Mutating a nanobody against a TfoX/Sxy family protein

A loop phenylalanine, flanked in sequence by a methionine and a glycine, marks the binding site on our target, a TfoX/Sxy family protein from Nitrososphaerota. The rest of the site mixes aromatic rings and methionines with several lysines and arginines. All structures and binding outcomes here come from computation, and none has been measured.

Target sequence: MKFQKANAEMVSFFDAIAPAAGAGIEKRKMFGYPCRFVNGNLFMGLYNNNMILRLPENDRADFVKLGGKPFEPMPGRIMKEYVLVPKEMIRSRGLKAWIGRSLSYASALPPKQKKAKKKK

Starting nanobody: EVQLVESGGGLVQTGGSLRLSCTASGSLSSMFLMGWYRQVPGTQYELVAGINGFGSTKYEDSVKGRFTISRDNAKNTLYLQMNSLKPEDTGMYYCAGFDFKRSDISWGQGTQVTVSS

Predicted structure:
Amino acid sequence: MKFQKANAEMVSFFDAIAPAAGAGIEKRKMFGYPCRFVNGNLFMGLYNNNMILRLPENDRADFVKLGGKPFEPMPGRIMKEYVLVPKEMIRSRGLKAWIGRSLSYASALPPKQKKAKKKK
Amino acid sequence: EVQLVESGGGLVQTGGSLRLSCTASGSLSSMFLMGWYRQVPGTQYELVAGINGFGSTKYEDSVKGRFTISRDNAKNTLYLQMNSLKPEDTGMYYCAGFDFKRSDISWGQGTQVTVSS
């Protein structure tokens, strides 16, 4: 599987639909992809041209029943807490609600240090 | 749990070379996405180079052709070979990986690279 840049249209859409920075929410790029963190915990982002969401187990099960997929970036290896948003759901009215559930889940996780990076 | 430790930074003249290493305390195979970031003081962190679990690579335009990312799963190490170094490459370099086991991103503590005129 190739390591691809997200196209400008998908990046623009992501920036429009994702929660704004502030109140513990941080906009970052991870591995060249736009992402959102809350209190140091990743909850949504792009990988290649797909959106991923971090969700608790019951919400992941419901998401899959609606046509979503587990995030399986390598064959046989699922990134357990994440789902892949299918093309059909990208423009759906329900997507913001799923993003809201993702933010709520990650907000309830133990806060993380932003990074253990040395400062100037 | 996986800890990442960078080494190989230092002071080098313009045009010189350095090889950075990032050693994982656990198995590097638990990392789907890995990369090297750099930060110049007072700026944002920037991805310098990335590599996925299939060995596919991605480079920032300003380093393309000069830097090479690679991984050696047997040695549990990620590398960044940096050639034709420029003063603009000066910064703190961090190893990072997206970890299957933690469902989260792991960061190293950083190694300083300073390129003098």
């Amino acid at each position: 599987m190739k390591f691809q840049k997200a196209n400008a249209e998908m990046v623009s859409f992501f920036d429009a639909i994702a929660p704004a920075a502030g109140a513990g929410i941080e906009k970052r790029k991870m591995f060249g992809y736009p992402c959102r963190f809350v209190n140091g915990n990743l909850f949504m982002g792009l990988y290649n041209n797909n959106m991923i969401l971090r969700l608790p187990e019951n919400d992941r099960a419901d998401f899959v029943k609606l046509g979503g997929k587990p995030f399986e970036p390598m064959p046989g290896r699922i990134m357990k807490e994440y789902v892949l948003v299918p093309k059909e759901m990208i423009r759906s009215r329900g997507l913001k609600a799923w993003i809201g559930r993702s933010l709520s889940y990650a907000s309830a996780l133990p806060p993380k240090q932003k990074k253990a990076k040395k400062k100037k | 749990e996986v800890q990442l430790v960078e080494s190989g930074g230092g002071l080098v003249q313009t045009g010189g070379s350095l090889r950075l290493s990032c050693t994982a305390s656990g198995s590097l195979s638990s990392m789907f996405l890995m990369g090297w970031y750099r930060q110049v003081p007072g700026t944002q962190y920037e991805l310098v180079a990335g590599i996925n679990g299939f060995g596919s690579t991605k480079y920032e335009d300003s380093v393309k052709g000069r830097f090479t990312i690679s991984r050696d799963n047997a040695k549990n190490t990620l590398y960044l070979q940096m050639n034709s170094l420029k003063p603009e490459d000066t910064g703190m370099y961090y190893c990072a990986g997206f970890d299957f086991k933690r469902s989260d991103i792991s960061w190293g503590q950083g190694t300083q690279v300073t390129v003098s005129s």

Numbering runs sequentially along each chain and follows no antibody scheme. In the starting model, target Phe31 is surrounded by binder Leu33, Leu47, Phe98 and Ile105, while binder Tyr37 hydrogen-bonds to its backbone. Of the nanobody's binding loops, CDR2 lies along target Met1 to Phe3, and CDR1 and CDR3 both reach the target loop from Pro73 to Met79. Each variant is made from the best design so far, called the parent, and compared with it. All mutations are in the binder.

The variant carrying Gly35Leu and Phe98Ile is expected to be a much weaker binder. In the parent, Gly35 of CDR1 just grazes target Phe31, and Phe98 of CDR3 rests against target Phe31, Leu42, Met79 and Tyr82. The variant cannot be placed reliably on the target. Crowding by the leucine and loss of the ring are both plausible causes, and neither mutation is kept.

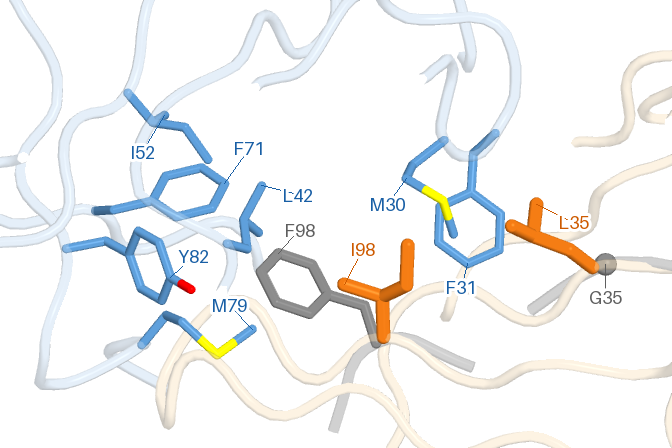
Gly35Leu and Phe98Ile are laid onto the parent's pose near target Phe31, Leu42 and Met79, with old side chains gray, new ones orange and target residues blue. The close-ups each come from a single predicted structure, whose polar contacts are dashed; the discussion ignores those that don't recur across predictions.

Asn52Tyr, in CDR2, brings a large predicted loss. The asparagine hydrogen-bonds to the backbone of target Met1 and lies against target Phe3. With tyrosine, no trustworthy complex emerges, perhaps because a long ring cannot reproduce the close fit of a short amide.

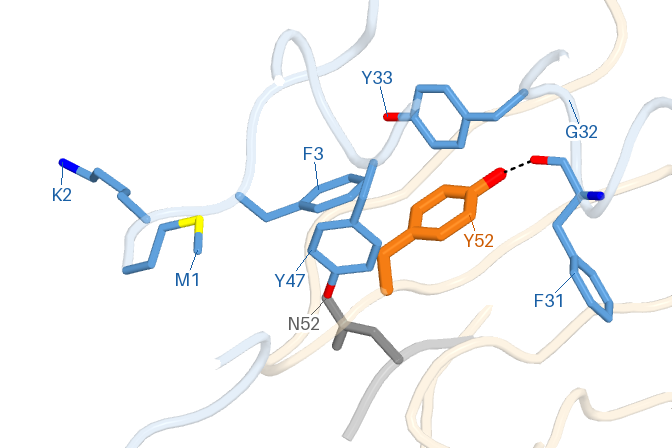
Asn52Tyr is shown with target Met1, Phe3 and Tyr47.

With Asn52His, the predicted effect is negative. Histidine touches target Met1, Phe3 and Tyr47 and hydrogen-bonds to the tyrosine, but gives up the bond to the Met1 backbone. The original geometry seems to be worth more than the added contacts, and Asn52 stays.

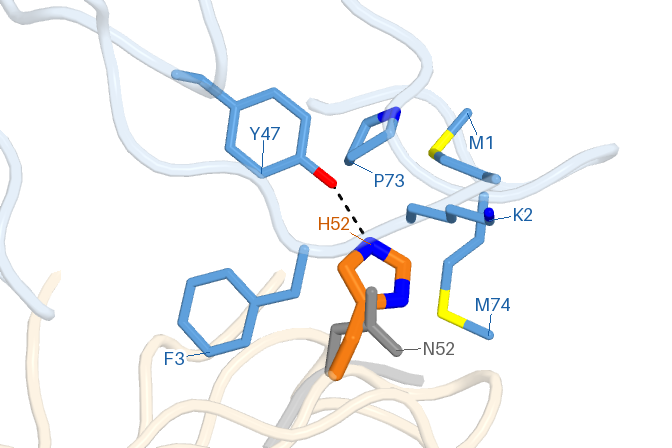
Asn52His appears beside target Met1, Phe3 and Tyr47.

Together, Phe32Leu and Lys58Arg are predicted to improve binding. In CDR1, the smaller leucine keeps target Pro73 but lets go of Tyr47 and Met74. In CDR2, arginine preserves the lysine's contact with target Phe3 and its hydrogen bond to the Phe31 backbone, while extending to target Gln4 and Lys5. Contacts also shift elsewhere, with binder Tyr37 settling against target Phe31 and CDR3 loosening near target Tyr82. Either mutation could be responsible, and both pass into the new parent.

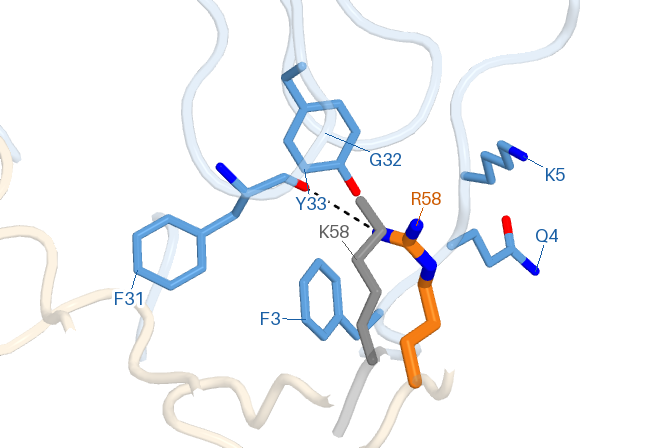
Lys58Arg is drawn with target Phe3, Gln4, Lys5 and Phe31.

Leu33Phe, in CDR1, makes a much poorer predicted binder. Leucine sits among target Phe3, Phe31 and Tyr47. Phenylalanine keeps these neighbors and adds target Tyr33, while binder Asp104 loses touch with target Phe37. A rigid ring may be too bulky for this aromatic cluster and nudge the rest of the interface out of place. The parent keeps leucine.

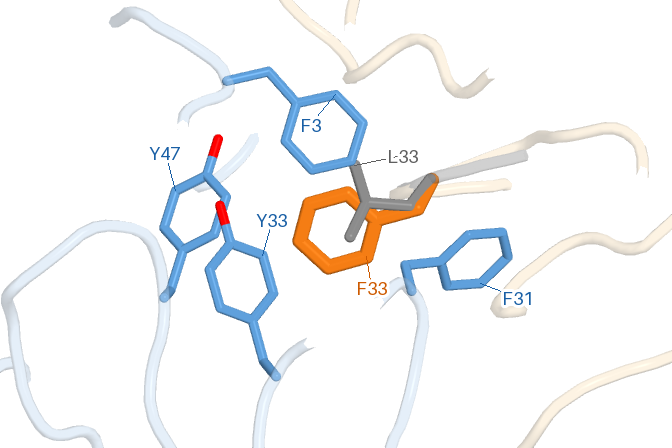
Leu33Phe is shown among target Phe3, Phe31, Tyr33 and Tyr47.

Gly50His with Arg102Met is predicted to impair binding severely. Gly50 of CDR2 lies just within reach of target Phe3. Arg102 of CDR3 hydrogen-bonds through its backbone to target Lys112, although its charge sits near the like charge of target Lys115. Methionine would remove that repulsion, yet the variant has no reliable bound arrangement and is dropped. Histidine may lack room where glycine fits, but the pair does not isolate this.

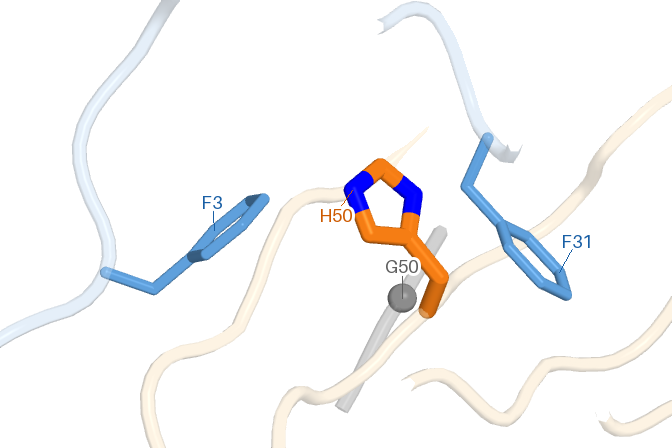
Gly50His appears with target Phe3 and Phe31.

For Asp104Arg and Ser106Leu, both in CDR3, the predicted effect is strongly negative. Asp104 forms a salt bridge with target Arg28 and leans on target Phe37, whereas arginine merely brushes target Lys115. Position 106 makes no lasting contact with either side chain. Reversing a charge beside basic target residues is the likelier cause, and the parent stands.

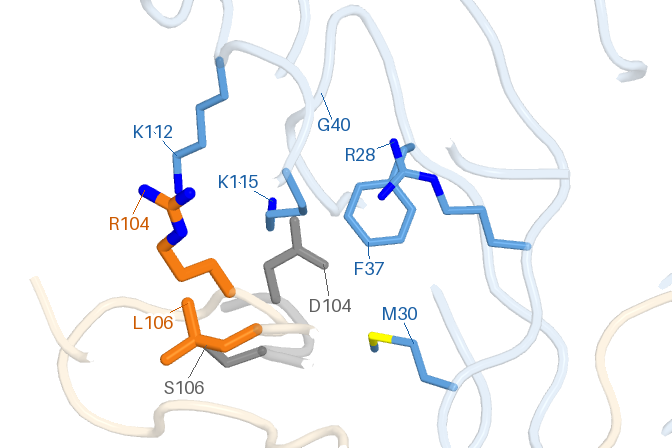
Asp104Arg and Ser106Leu are drawn with target Arg28, Phe37 and Lys115.

Ser30Glu and Leu33Met, in CDR1, leave predicted binding about the same. Glutamate turns a faint contact with target Arg77 into a salt bridge. Flexible methionine retains the leucine's aromatic neighbors and adds target Tyr33, while binder Arg58 loses target Gln4. These changes may be small or may cancel, and neither mutation is adopted.

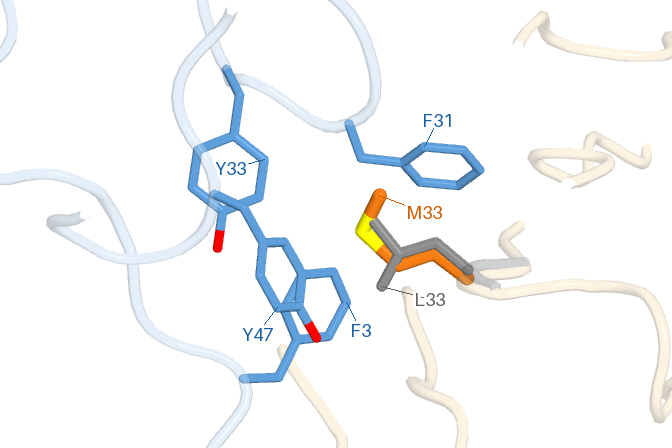
Leu33Met is shown among target Phe3, Phe31, Tyr33 and Tyr47.

Ser103His, in CDR3, yields a predicted gain. Serine touches target Leu42 and hydrogen-bonds to target Tyr82. Histidine lies against both Arg54 and Tyr82 of the target and hydrogen-bonds to each. Its flat, polar ring probably suits these strand residues because it offers packing surface and hydrogen bonding together. This variant becomes the parent.

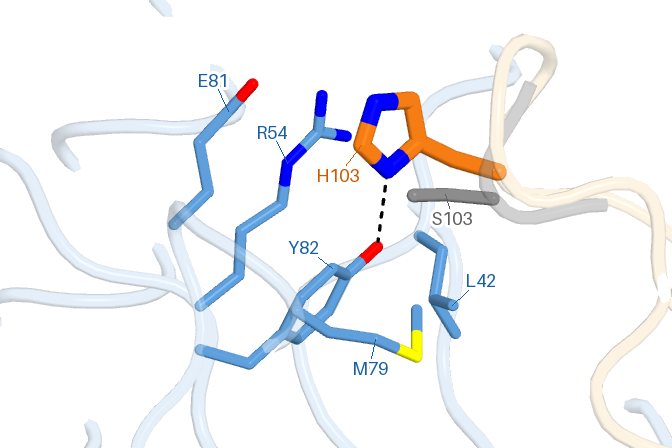
Ser103His appears with target Leu42, Arg54 and Tyr82.

The predicted effect of Leu32Ile with Ile51Val is neutral. In the current parent, Leu32 meets target Phe71, Pro73 and Met79, while isoleucine meets Pro73 and Met74. Position 51 of CDR2 only skims target Phe3 in either form. One hydrophobic contact apparently substitutes for another, and the parent is retained.

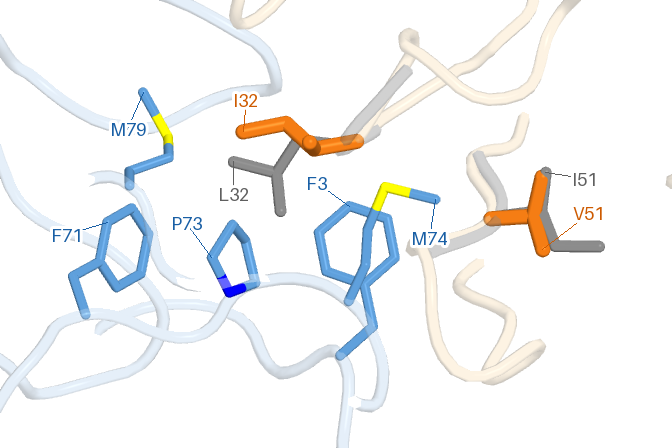
Leu32Ile and Ile51Val are drawn with target Phe3, Phe71, Pro73 and Met74.

Leu33Val is expected to bind about as well as the parent. Though shorter, valine still reaches target Phe3, Phe31 and Tyr47, which suggests that a small aliphatic group is enough here. Leu33 remains in place.

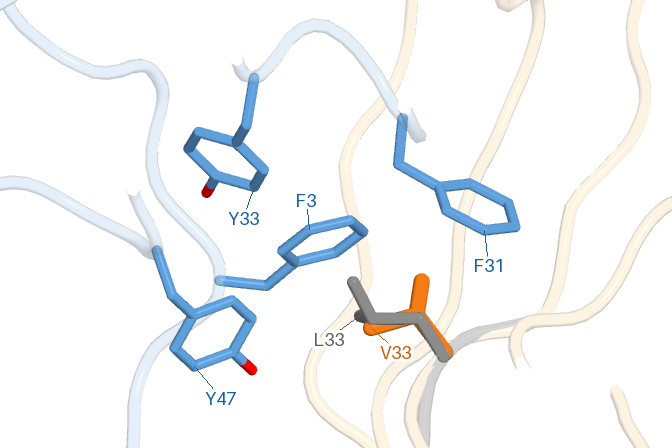
Leu33Val is shown with target Phe3, Phe31 and Tyr47.

Phe54Trp, in CDR2, makes no appreciable difference to predicted binding. Phenylalanine covers target Met1, Pro73, Met74 and Pro75. Tryptophan covers much the same patch, exchanging the packing against Pro73 for a hydrogen bond to its backbone. The trade seems even, and it is not carried forward.

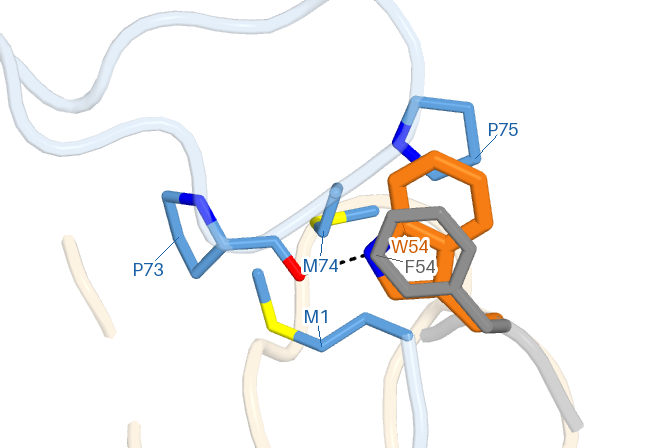
Phe54Trp appears beside target Met1, Pro73, Met74 and Pro75.

Combining Phe100Tyr and Asp104Trp in CDR3 produces a large predicted loss. Tyrosine extends the contact with target Met79 to Met74, Arg77 and Ile78, but tryptophan abandons target Arg28 and Phe37 and finds no stable partner. Binder His103 also loses its hydrogen bond to target Tyr82, and binder Lys101 approaches the like charge of target Arg77. The missing Arg28 salt bridge is again a reasonable suspect, though not a proven one. Both mutations are discarded.

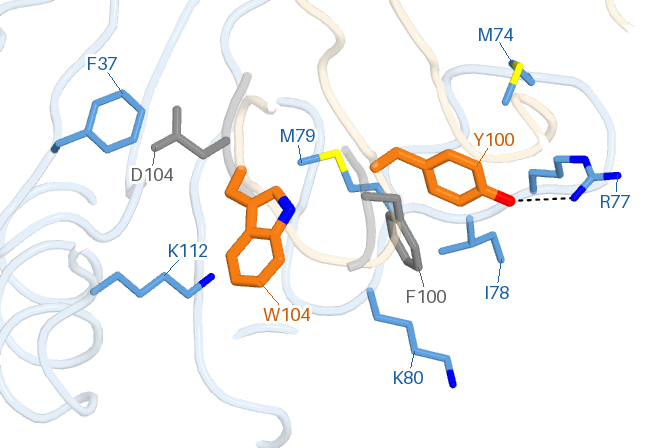
Phe100Tyr and Asp104Trp are drawn with target Phe37, Met74, Arg77 and Met79.

The variant with His103Phe and Ile105Leu is a far poorer predicted binder. Leucine keeps the isoleucine's contacts with target Met30 and Phe31. Phenylalanine rests on target Met79 and Tyr82, but cannot make the histidine's hydrogen bonds to Arg54 and Tyr82. This suggests that a ring alone is insufficient at 103, although the altered branching at 105 may contribute. The parent is unchanged.

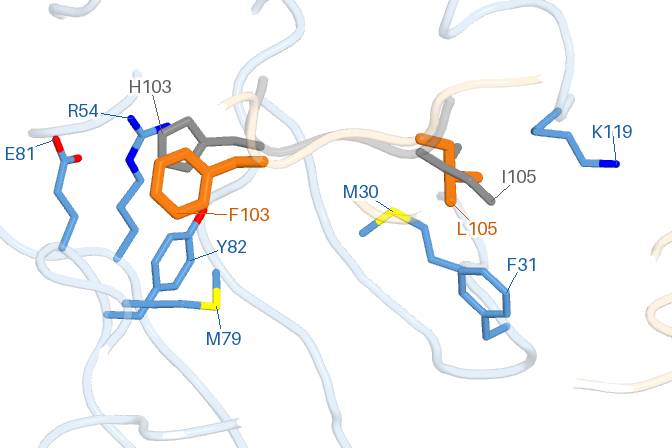
His103Phe and Ile105Leu are shown with target Met30, Phe31, Arg54 and Tyr82.

Phe54Glu gives neither a predicted gain nor a loss. Glutamate no longer lies against target Pro73, but still touches Met74 and Pro75 and hydrogen-bonds to the Met1 backbone. An aromatic ring therefore seems unnecessary here, though the parent keeps it.

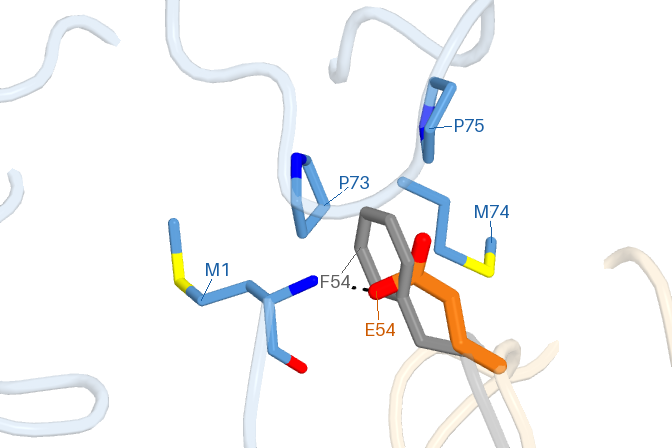
Phe54Glu appears with target Met1, Met74 and Pro75.

With Ser56Arg, in CDR2, predicted binding holds level. Serine fits against target Lys2 and Phe3 and hydrogen-bonds to the Phe3 backbone, whereas arginine makes only glancing contact with target Met1 and Phe3. A new hydrogen bond from binder Arg58 to target Tyr33 may compensate. The mutation is not kept.

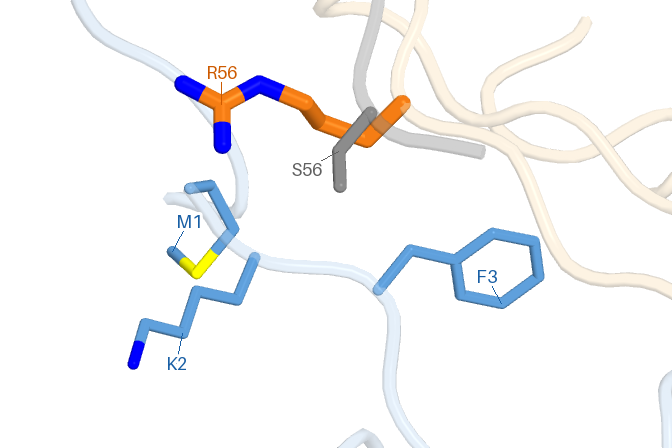
Ser56Arg is drawn beside target Met1, Lys2 and Phe3.

The variant pairing Phe54Val with Phe100Met is expected to be a stronger binder. Valine largely withdraws from the patch around target Met1 and Pro75. Methionine reaches target Met74 as well as Met79, and binder Phe98 comes back against target Phe31. A flexible chain may follow this target loop better than a ring, or less bulk at 54 may let the nanobody settle. The two effects cannot be separated, and both mutations enter the parent.

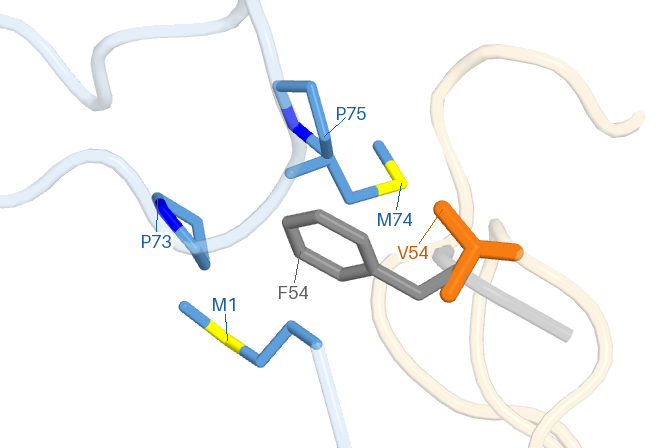
Phe54Val is shown with target Met1, Pro73, Met74 and Pro75.

Asn52Ser and His103Gln together are predicted to impair binding. Serine loses the hydrogen bond to the backbone of target Met1 and scarcely reaches Phe3. Glutamine still bonds to target Tyr82 and touches Met79, but leaves Arg54. Either loss could outweigh the packing gained by binder Ser56 and Met100, and the pair is set aside.

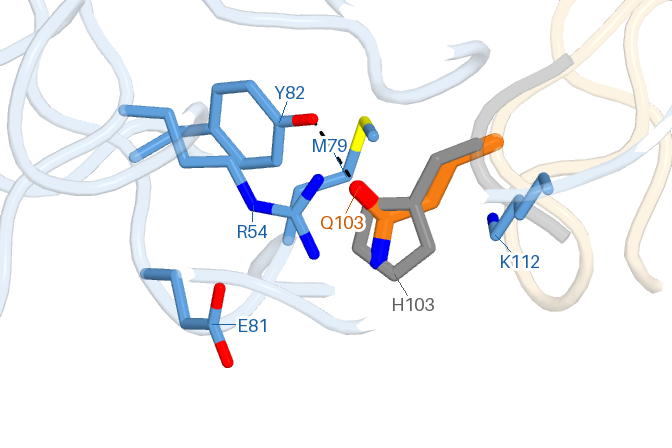
His103Gln appears with target Arg54, Met79 and Tyr82.

Leu32Trp leaves the binding prediction essentially unchanged. Leucine now touches target Pro73 and Met74, while tryptophan spans target Tyr47, Phe71 and Pro73. Binder Asn52 gains a hydrogen bond to target Tyr47, but binder Phe98 loses target Phe31. The changes may offset each other, and leucine stays.

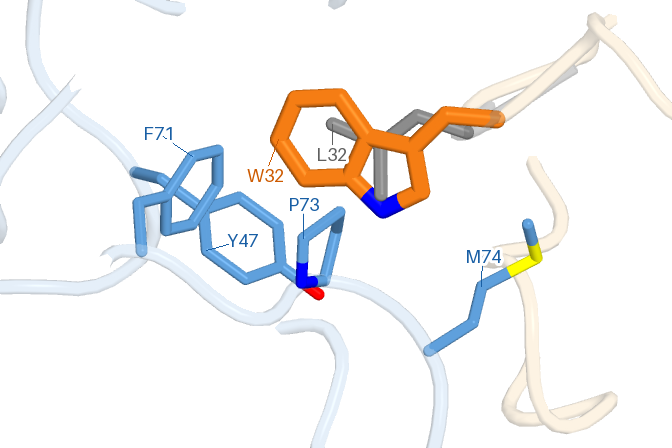
Leu32Trp is drawn with target Tyr47, Phe71, Pro73 and Met74.

The best design overall carries Phe32Leu, Phe54Val, Lys58Arg, Phe100Met and Ser103His. It is a far better predicted binder than the starting nanobody, and its interface is modelled with confidence.

Final nanobody: EVQLVESGGGLVQTGGSLRLSCTASGSLSSMLLMGWYRQVPGTQYELVAGINGVGSTRYEDSVKGRFTISRDNAKNTLYLQMNSLKPEDTGMYYCAGFDMKRHDISWGQGTQVTVSS

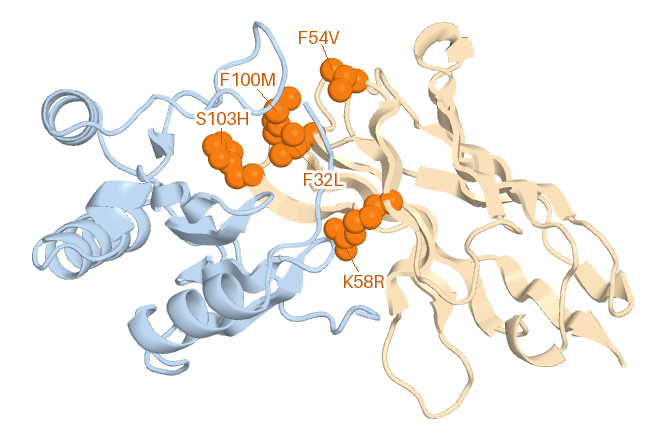
The whole final complex is shown with the target pale blue, the binder pale orange and the side chains that differ from the start as orange spheres.

Against this target, the predictions favor a hydrophobic enclosure for target Phe31, built from binder Leu33, Tyr37, Leu47, Phe98 and Ile105. Position 33 accepts leucine, valine and apparently methionine, but phenylalanine is best avoided. Keeping glycine at binder positions 35 and 50 looks prudent, although each is replaced only alongside another mutation.

Around this core, the predictions favor well-matched polar groups on the binder: Asn52 for the backbone of target Met1, His103 for target Arg54 and Tyr82, and Asp104 for target Arg28. Every variant that replaces one of these is a poorer predicted binder, with single mutations supporting the choices at 52 and 103 and only paired ones at 104. Binder Arg58 beside target Phe3 and binder Met100 against target Met74 and Met79 each belong to a favorable pair. Binder positions 32, 54 and 56 are more permissive, and enlarging their side chains brings no predicted gain.